User: Which surface does this minibinder cover on its target, a YwqK family antitoxin from Flavobacteriales?

Target: MSYSYHSYHKVITAFIFLAWGVFHFVIKEDNKFEYNNGQKKRSGSVKENKNNGIWTWYYDNGVKNMEGNFINGKREGKWITWDTVGNKIIECEYINDQLNGEYILWNSNKEITQKMIYKNDYPI

Starting binder: MIIEILIFIARFLLKILKILRDLVDNSGSSGSGDIASQELDELIFQLDFFIPQLFFEKAKEEEKKKKQ

Predicted starting complex, target first:
Amino acid sequence: MSYSYHSYHKVITAFIFLAWGVFHFVIKEDNKFEYNNGQKKRSGSVKENKNNGIWTWYYDNGVKNMEGNFINGKREGKWITWDTVGNKIIECEYINDQLNGEYILWNSNKEITQKMIYKNDYPI
Amino acid sequence: MIIEILIFIARFLLKILKILRDLVDNSGSSGSGDIASQELDELIFQLDFFIPQLFFEKAKEEEKKKKQ
């Protein structure tokens, strides 16, 4: 089965329903900035209604979940993701919100399990 | 195969979410209303986690075929 649904208007309709579903999911669920124990879920700055500078996400135990830089709301530079005990699991690079550079995975034994090189969101 | 279809669908969804995030960011702010933009960023992050796993699985499948 190819990715075609027979016509462009069906694809456009699916896109509209997808956008509608994502919009309602985001709006409906969570307007809290903290876990129930008071721990912040995320921390960072906003400039002109866009994320700017270093942003950090946290687990509810205070350990960093993810951290990286934004420029004008777009990811730029190195981004790191950790597990709940502080072991690095992903290290990757972005240019203008696209994966570009090394994408590195670690296992729980702090060993690199895989590397990929990305160019504009696609592995090369 | 099925992996390639999943990669295509996931990459398409990622592009849509980035477009939606940009639309929300450019619509102006309400005070506490930046939650929608941040929730979209979290979905984008999950797809950026998921898609490389699919590419790794695709690479494993291709390696298996060469050993046969």
């Amino acid at each position: 089965m190819s990715y075609s649904y027979h016509s462009y208007h069906k694809v456009i309709t699916a896109f509209i329903f997808l956008a509608w579903g994502v919009f309602h999911f985001v709006i409906k669920e969570d307007n809290k900035f903290e876990y129930n124990n008071g721990q912040k879920k995320r921390s960072g700055s906003v400039k002109e209604n866009k994320n700017n500078g270093i942003w950090t996400w946290y687990y509810d135990n205070g350990v960093k979940n993810m951290e990286g830089n934004f420029i004008n709301g777009k990811r730029e530079g190195k981004w790191i993701t950790w597990d709940t005990v502080g072991n690095k699991i992903i290290e990757c690079e972005y240019i203008n919100d696209q994966l570009n550079g090394e994408y590195i995975l670690w296992n729980s034994n702090k060993e690199i399990t895989q590397k990929m090189i990305y160019k504009n969101d696609y592995p090369i | 195969m099925i992996i390639e279809i999943l990669i295509f669908i996931a990459r398409f969804l990622l592009k849509i979410l980035k477009i939606l995030r940009d639309l929300v960011d450019n619509s102006g702010s309400s005070g506490s209303g930046d939650i929608a933009s941040q929730e979209l960023d979290e979905l984008i992050f999950q797809l950026d986690f998921f898609i490389p796993q699919l590419f790794f699985e695709k690479a494993k499948e291709e390696e298996k075929k060469k050993k046969q």

Advisor: It lies across the target's strands and neighbouring loops, where aromatic and aliphatic side chains sit beside charged ones such as Lys74, Arg75, Asp97 and Asp121. All structures and binding effects here are computed, not measured. Each step makes swaps in the template, the best binder so far.

User: What happens with Lys18 to His and Arg21 to His?

Advisor: The pair ranks far worse, so the template stays. In the first helix, Lys18 and Arg21 form salt bridges with the target's Asp121 and Asp97, respectively. Shorter, mostly uncharged histidines probably cannot replace them, and no reliable pose emerges.

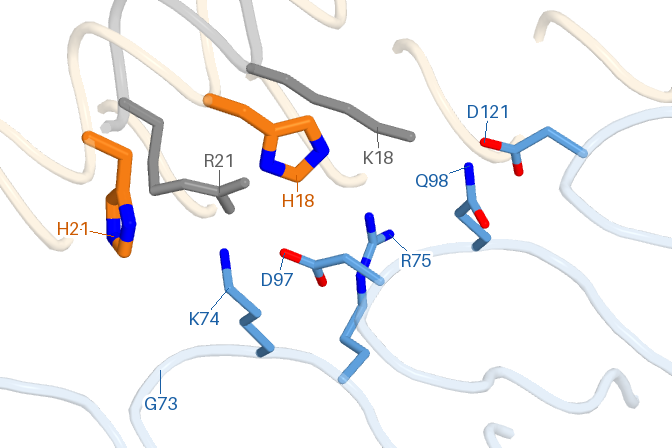
Lys18 to His and Arg21 to His near the target's Asp97 and Asp121, with old side chains gray, new ones orange and target residues blue. Dashes in these pictures mark polar contacts in a single prediction; the text goes by what most predictions agree on, which may be fewer bonds.

User: And Leu23 to Ala with Pro52 to Val?

Advisor: Predicted affinity increases, and this becomes the template. Position 23 has no lasting contact either way, while Val52, like the proline, rests against the target's Tyr103 and Tyr118. Removing proline may steady the second helix. The binder shifts, bringing Leu43 against the target's Gly21, though neither swap can be credited alone.

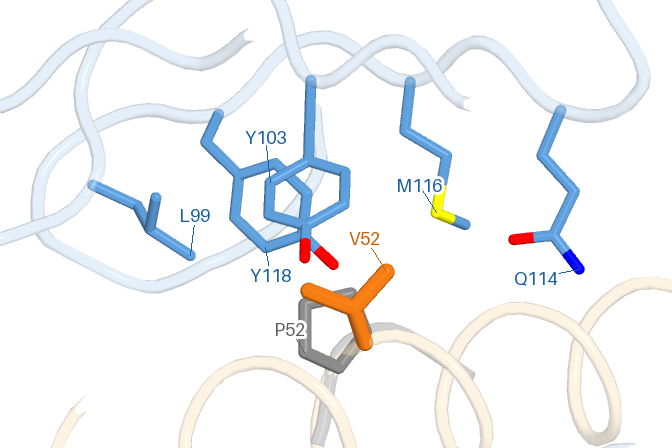
Pro52 to Val by the target's Tyr103 and Tyr118, with the old binder overlaid on the new pose.

User: Next, Leu43 to Phe and Phe49 to Thr?

Advisor: They are predicted to be neutral and are not kept. Phe43 loses leucine's contacts with the target's Gly21, Val22 and Phe25. Thr49 only grazes the target, where phenylalanine meets Ala14, Ile90 and Leu105. New packing by the binder's Phe45 and Phe56 may compensate.

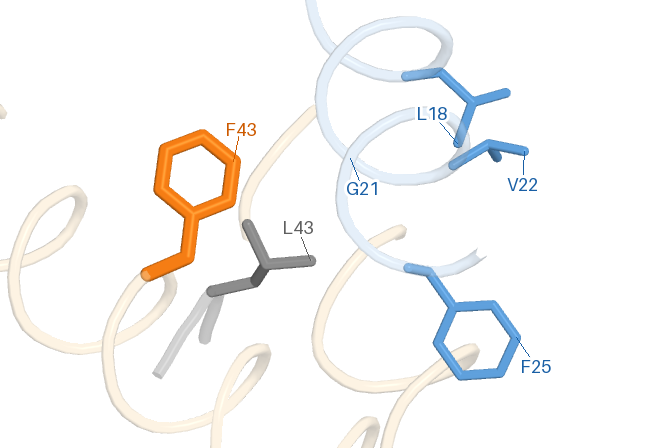
Leu43 to Phe beside the target's Gly21, Val22 and Phe25.

User: How about Arg11 to Met with Phe45 to Leu?

Advisor: The design ranks about the same, leaving the template unchanged. Met11 lacks arginine's hydrogen bonds to the target's Asp121 and Tyr122 but lies against both. In a shifted pose, Leu45 keeps the target's Met66 and trades partners such as Ile90 and Tyr94 for Trp57, Arg75 and Trp79.

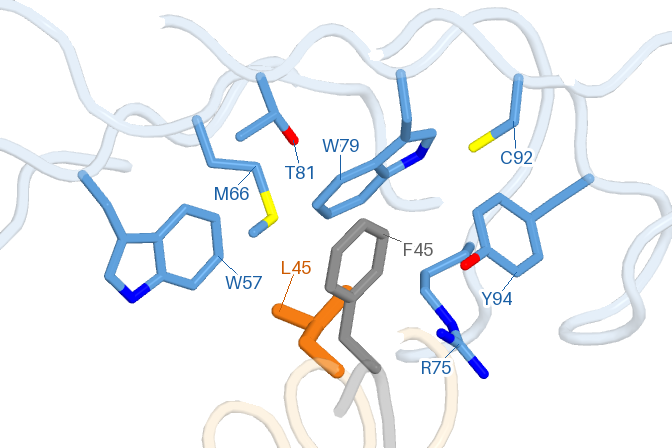
Phe45 to Leu among the target's Trp57, Met66, Trp79 and Tyr94.

User: What about Arg21 to Ser and Asn26 to Tyr?

Advisor: This step comes out far behind in the prediction and is dropped. Serine cannot reproduce Arg21's salt bridge to the target's Asp97, and tyrosine replaces a hydrogen-bond partner of the target's Lys50. Either could matter, but the pose is too uncertain to tell.

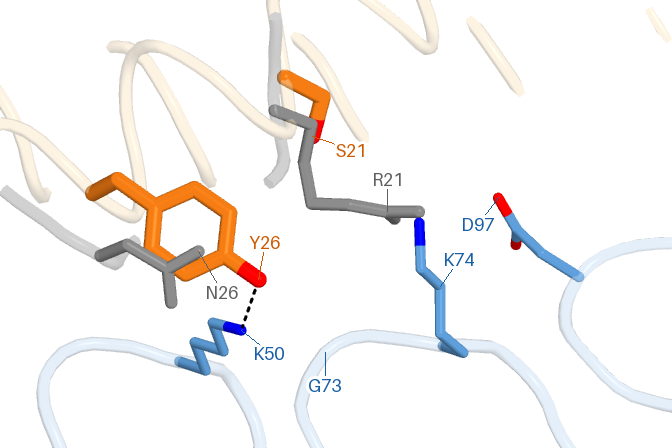
Arg21 to Ser and Asn26 to Tyr near the target's Asp97 and Lys50.

User: And Arg21 to Leu with Phe50 to Val?

Advisor: The modelled interface deteriorates, so the template stands. Leu21 loses the bridge to the target's Asp97, although the binder's Lys18 picks it up. Val50 seems too small to reach the target's Val11, Ala14 and Phe15, the helical patch that phenylalanine covers.

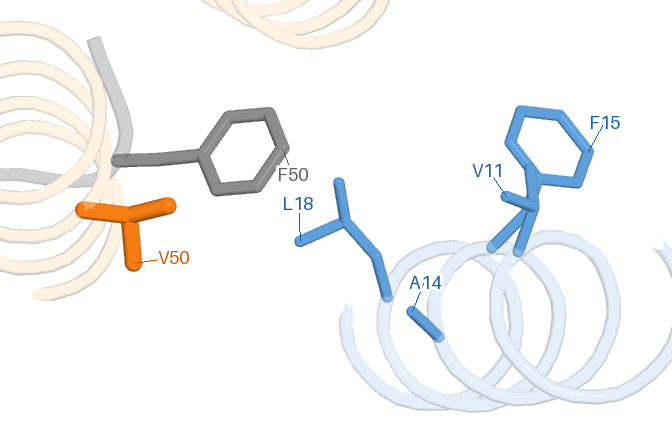
Phe50 to Val facing the target's Val11, Ala14 and Phe15.

User: What do Leu47 to Asp and Phe56 to Ile do?

Advisor: They come out ahead in the prediction and enter the template. Position 47 still touches the target's Leu18, and position 56 its Gln114 and Met116. With the partners unchanged, the contacts do not explain the gain.

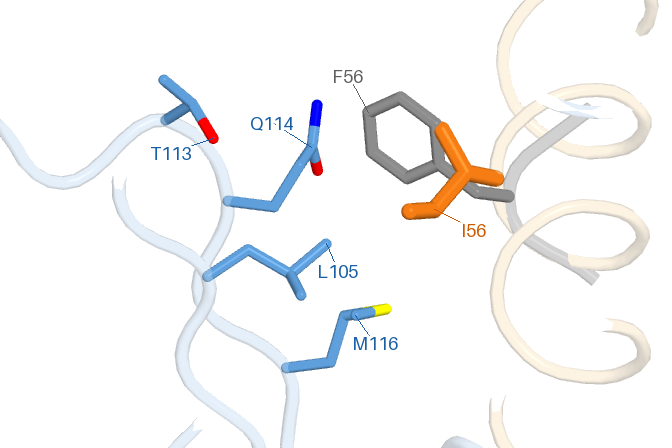
Phe56 to Ile beside the target's Gln114 and Met116.

User: Then Arg11 to Ala and Asp41 to Arg?

Advisor: Predicted affinity decreases sharply, and both are discarded. No dependable pose remains. Alanine gives up Arg11's hydrogen bonds and the bulk against the target's Tyr122 that methionine preserves. Asp41 hydrogen-bonds to the target's Asn51 and touches Phe70, where a long, positive arginine may fit poorly.

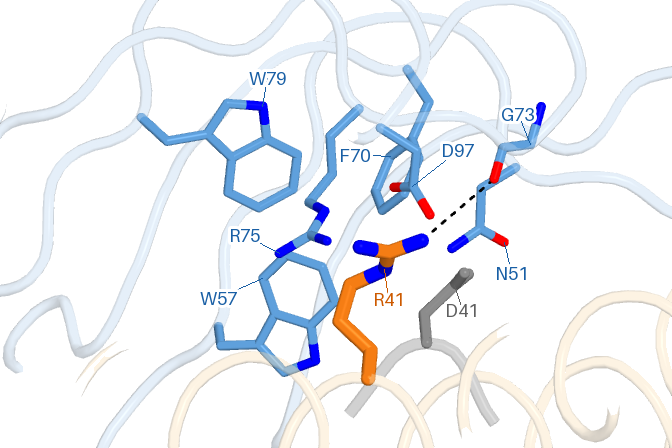
Asp41 to Arg near the target's Asn51, Phe70 and Arg75.

User: How do Phe45 to Met and Phe55 to Tyr fare?

Advisor: The ranking is essentially unchanged, and neither is adopted. Met45 keeps the target's Met66 and Trp79, exchanging Tyr94 for Trp57 and Arg75, which suggests this hydrophobic site accepts several shapes. Tyr55 retains the target's Pro123 but loses Tyr122.

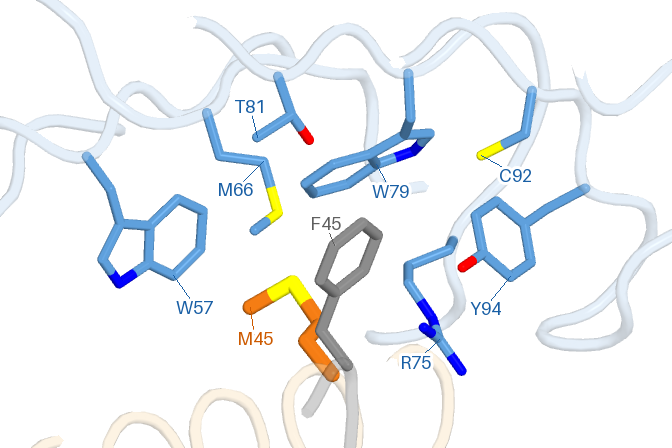
Phe45 to Met among the target's Trp57, Met66 and Trp79.

User: And Asp22 to Pro with Phe45 to Leu?

Advisor: These are predicted to be strongly deleterious, so the template stays. No trustworthy pose forms. Proline removes Asp22's salt bridge to the target's Lys74 and may disrupt the first helix. It is the likelier cause, since Leu45 is tolerated in an earlier pairing, albeit on another template.

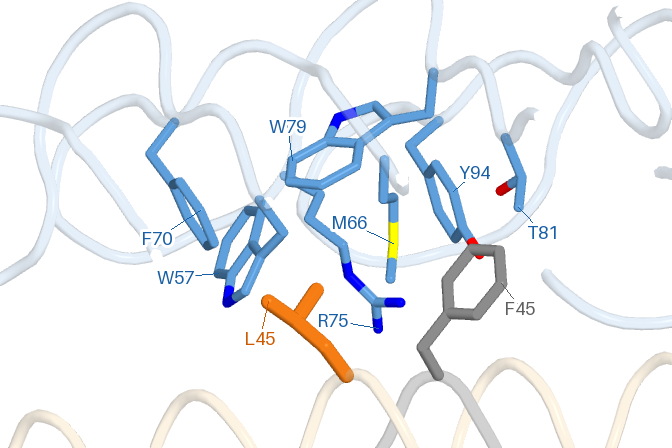
Phe45 to Leu near the target's Met66, Trp79 and Tyr94.

User: What about Ile19 to Glu and Asp25 to Glu?

Advisor: The modelled interface improves, and both carry forward. Position 19 makes no persistent contact before or after. Glu25 stays against the target's Lys50, a plausible neighbour for an acid, but loses a backbone hydrogen bond to Asn49. Elsewhere, the binder's Gln38 gains a hydrogen bond to the target's Asn51 and its Lys60 reaches Ser7, so the benefit may be indirect.

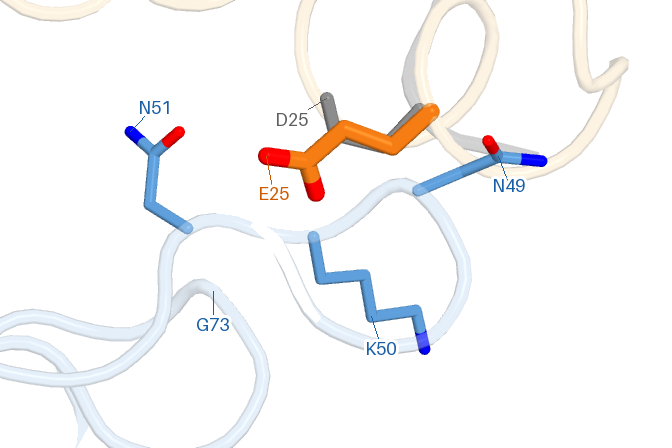
Asp25 to Glu beside the target's Asn49 and Lys50.

User: Next, Leu20 to Gln and Ile35 to Glu?

Advisor: The pair ranks worse and is set aside. Gln20 loses leucine's contact with the target's Phe25. In the binder's loop, Glu35 settles against the target's Lys32 and Phe33, where isoleucine only brushes Lys32. The cost may also lie elsewhere: the binder's Gln38 loses its bond to Asn51, and Phe45 leaves the target's Thr81 and Ile90.

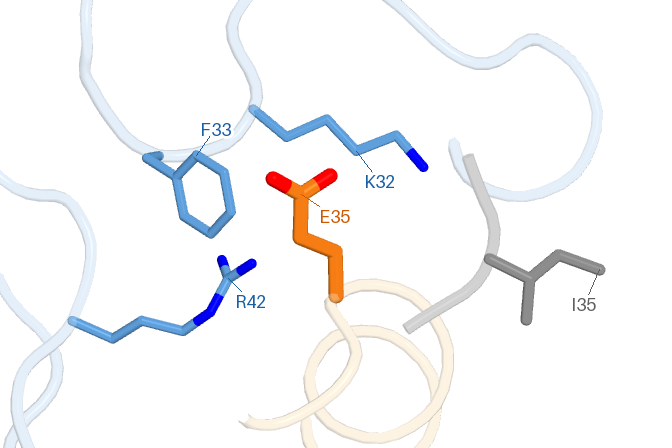
Ile35 to Glu by the target's Lys32 and Phe33, with the old binder overlaid on the new pose.

User: And Gln46 to His with Glu57 to Asp?

Advisor: Predicted affinity decreases, so neither is kept. His46 touches the target's Phe17 instead of Leu18. The shorter Asp57 forms a salt bridge with the target's Lys10 but gives up Tyr8 and a hydrogen bond to Ser7. The binder's Glu39 and Leu43 also leave the target's Phe25, and the new bridge apparently cannot offset these losses.

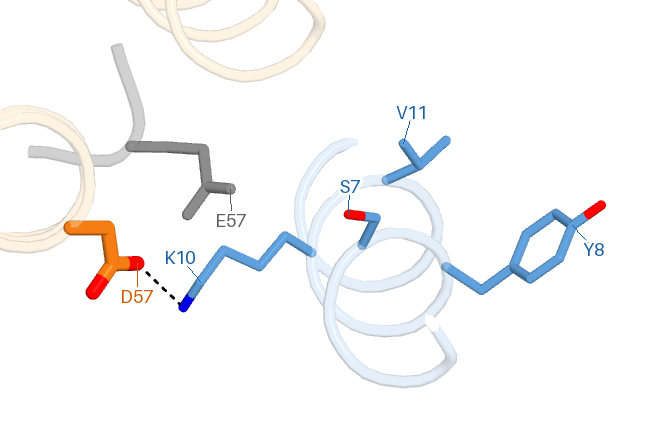
Glu57 to Asp near the target's Ser7, Tyr8 and Lys10.

User: What of Leu20 to Gln with Phe55 to Tyr?

Advisor: Predicted affinity holds level, as does the template. Gln20 again loses the target's Phe25, and Tyr55 keeps Pro123 without Tyr122. Losing Leu20's contact therefore seems insufficient to explain the earlier decline.

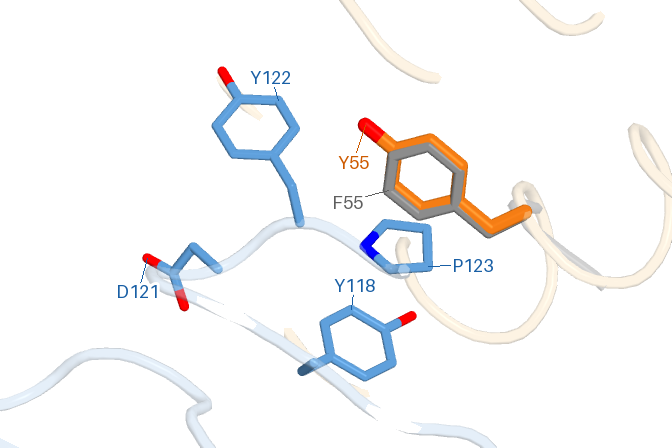
Phe55 to Tyr beside the target's Tyr122 and Pro123.

User: How about Asp34 to Gln and Ile35 to Glu?

Advisor: These loop swaps are predicted to be neutral and are not retained. Unlike aspartate, Gln34 reaches the target, touching Val46 and hydrogen-bonding to Asn49, while Glu35 meets Asn31 rather than Lys32. Lost contacts between the binder's second helix and the target's Leu18 and Ser7 may cancel any gain.

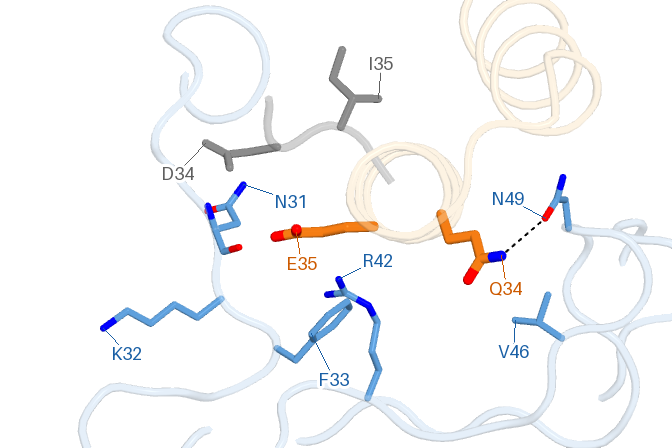
Asp34 to Gln and Ile35 to Glu near the target's Asn31, Val46 and Asn49, with the old binder overlaid on the new pose.

User: And Gln38 to Trp with Phe49 to Trp?

Advisor: The modelled interface deteriorates greatly, and the template stands. Trp38 keeps the target's Arg42 but loses Trp55 and the hydrogen bond to Asn51. Trp49 merely skims the target's Ile90 and Tyr103, where phenylalanine sits against Ala14 and Ile90. The pose shifts, suggesting that one or both rings are too bulky.

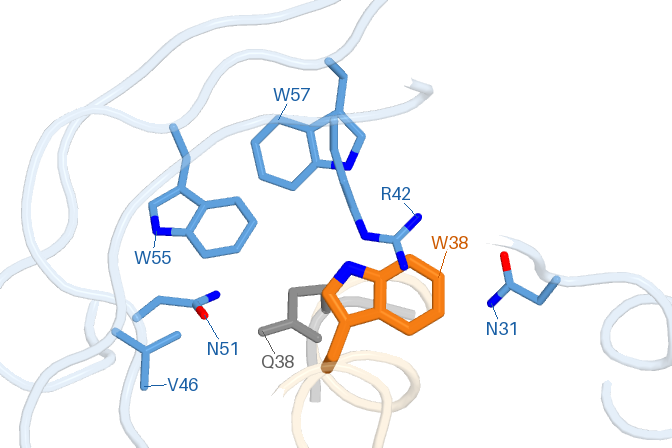
Gln38 to Trp among the target's Arg42, Asn51 and Trp55.

User: What about Leu40 to Ile and Gln46 to Leu?

Advisor: They come out level in the prediction and are not adopted. Ile40 meets the target's Phe25 just as leucine does. Leu46 keeps the target's Leu18 and adds Phe17, a sensible hydrophobic match that brings no evident advantage here.

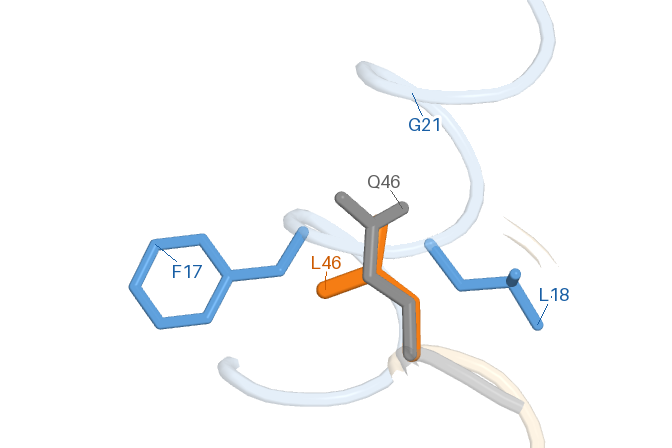
Gln46 to Leu beside the target's Phe17 and Leu18.

User: Which design is best overall?

Advisor: The one combining Ile19 to Glu, Leu23 to Ala, Asp25 to Glu, Leu47 to Asp, Pro52 to Val and Phe56 to Ile. It ranks far better than the start, with a confidently predicted interface.

Final binder: MIIEILIFIARFLLKILKELRDAVENSGSSGSGDIASQELDELIFQDDFFIVQLFIEKAKEEEKKKKQ

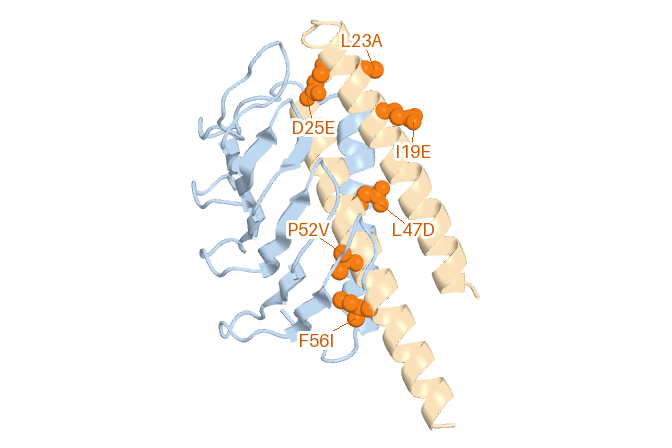
The final complex, with the target pale blue, the binder pale orange and side chains that differ from the start as orange spheres.

User: So what does this target want from a binder?

Advisor: The predictions favor complementary charges on the binder's first helix: Lys18, Arg21 and Asp22 facing the target's Asp121, Asp97 and Lys74, plus a long side chain at position 11 against its Tyr122.

On the second helix, they favor a sizeable hydrophobic residue at 45 by the target's Met66 and Trp79, Phe50 on its helix, Val52 by Tyr103 and Tyr118, and Ile56 by Gln114 and Met116. The binder's Gln38, Asp41, Asp48 and Glu57 supply polar links to the target's Asn51, Arg75 and Ser7.

They disfavor losing Arg21, proline within the helices, arginine at 41 and tryptophans at 38 and 49. Because every swap comes in a pair, these preferences for individual positions remain inferences.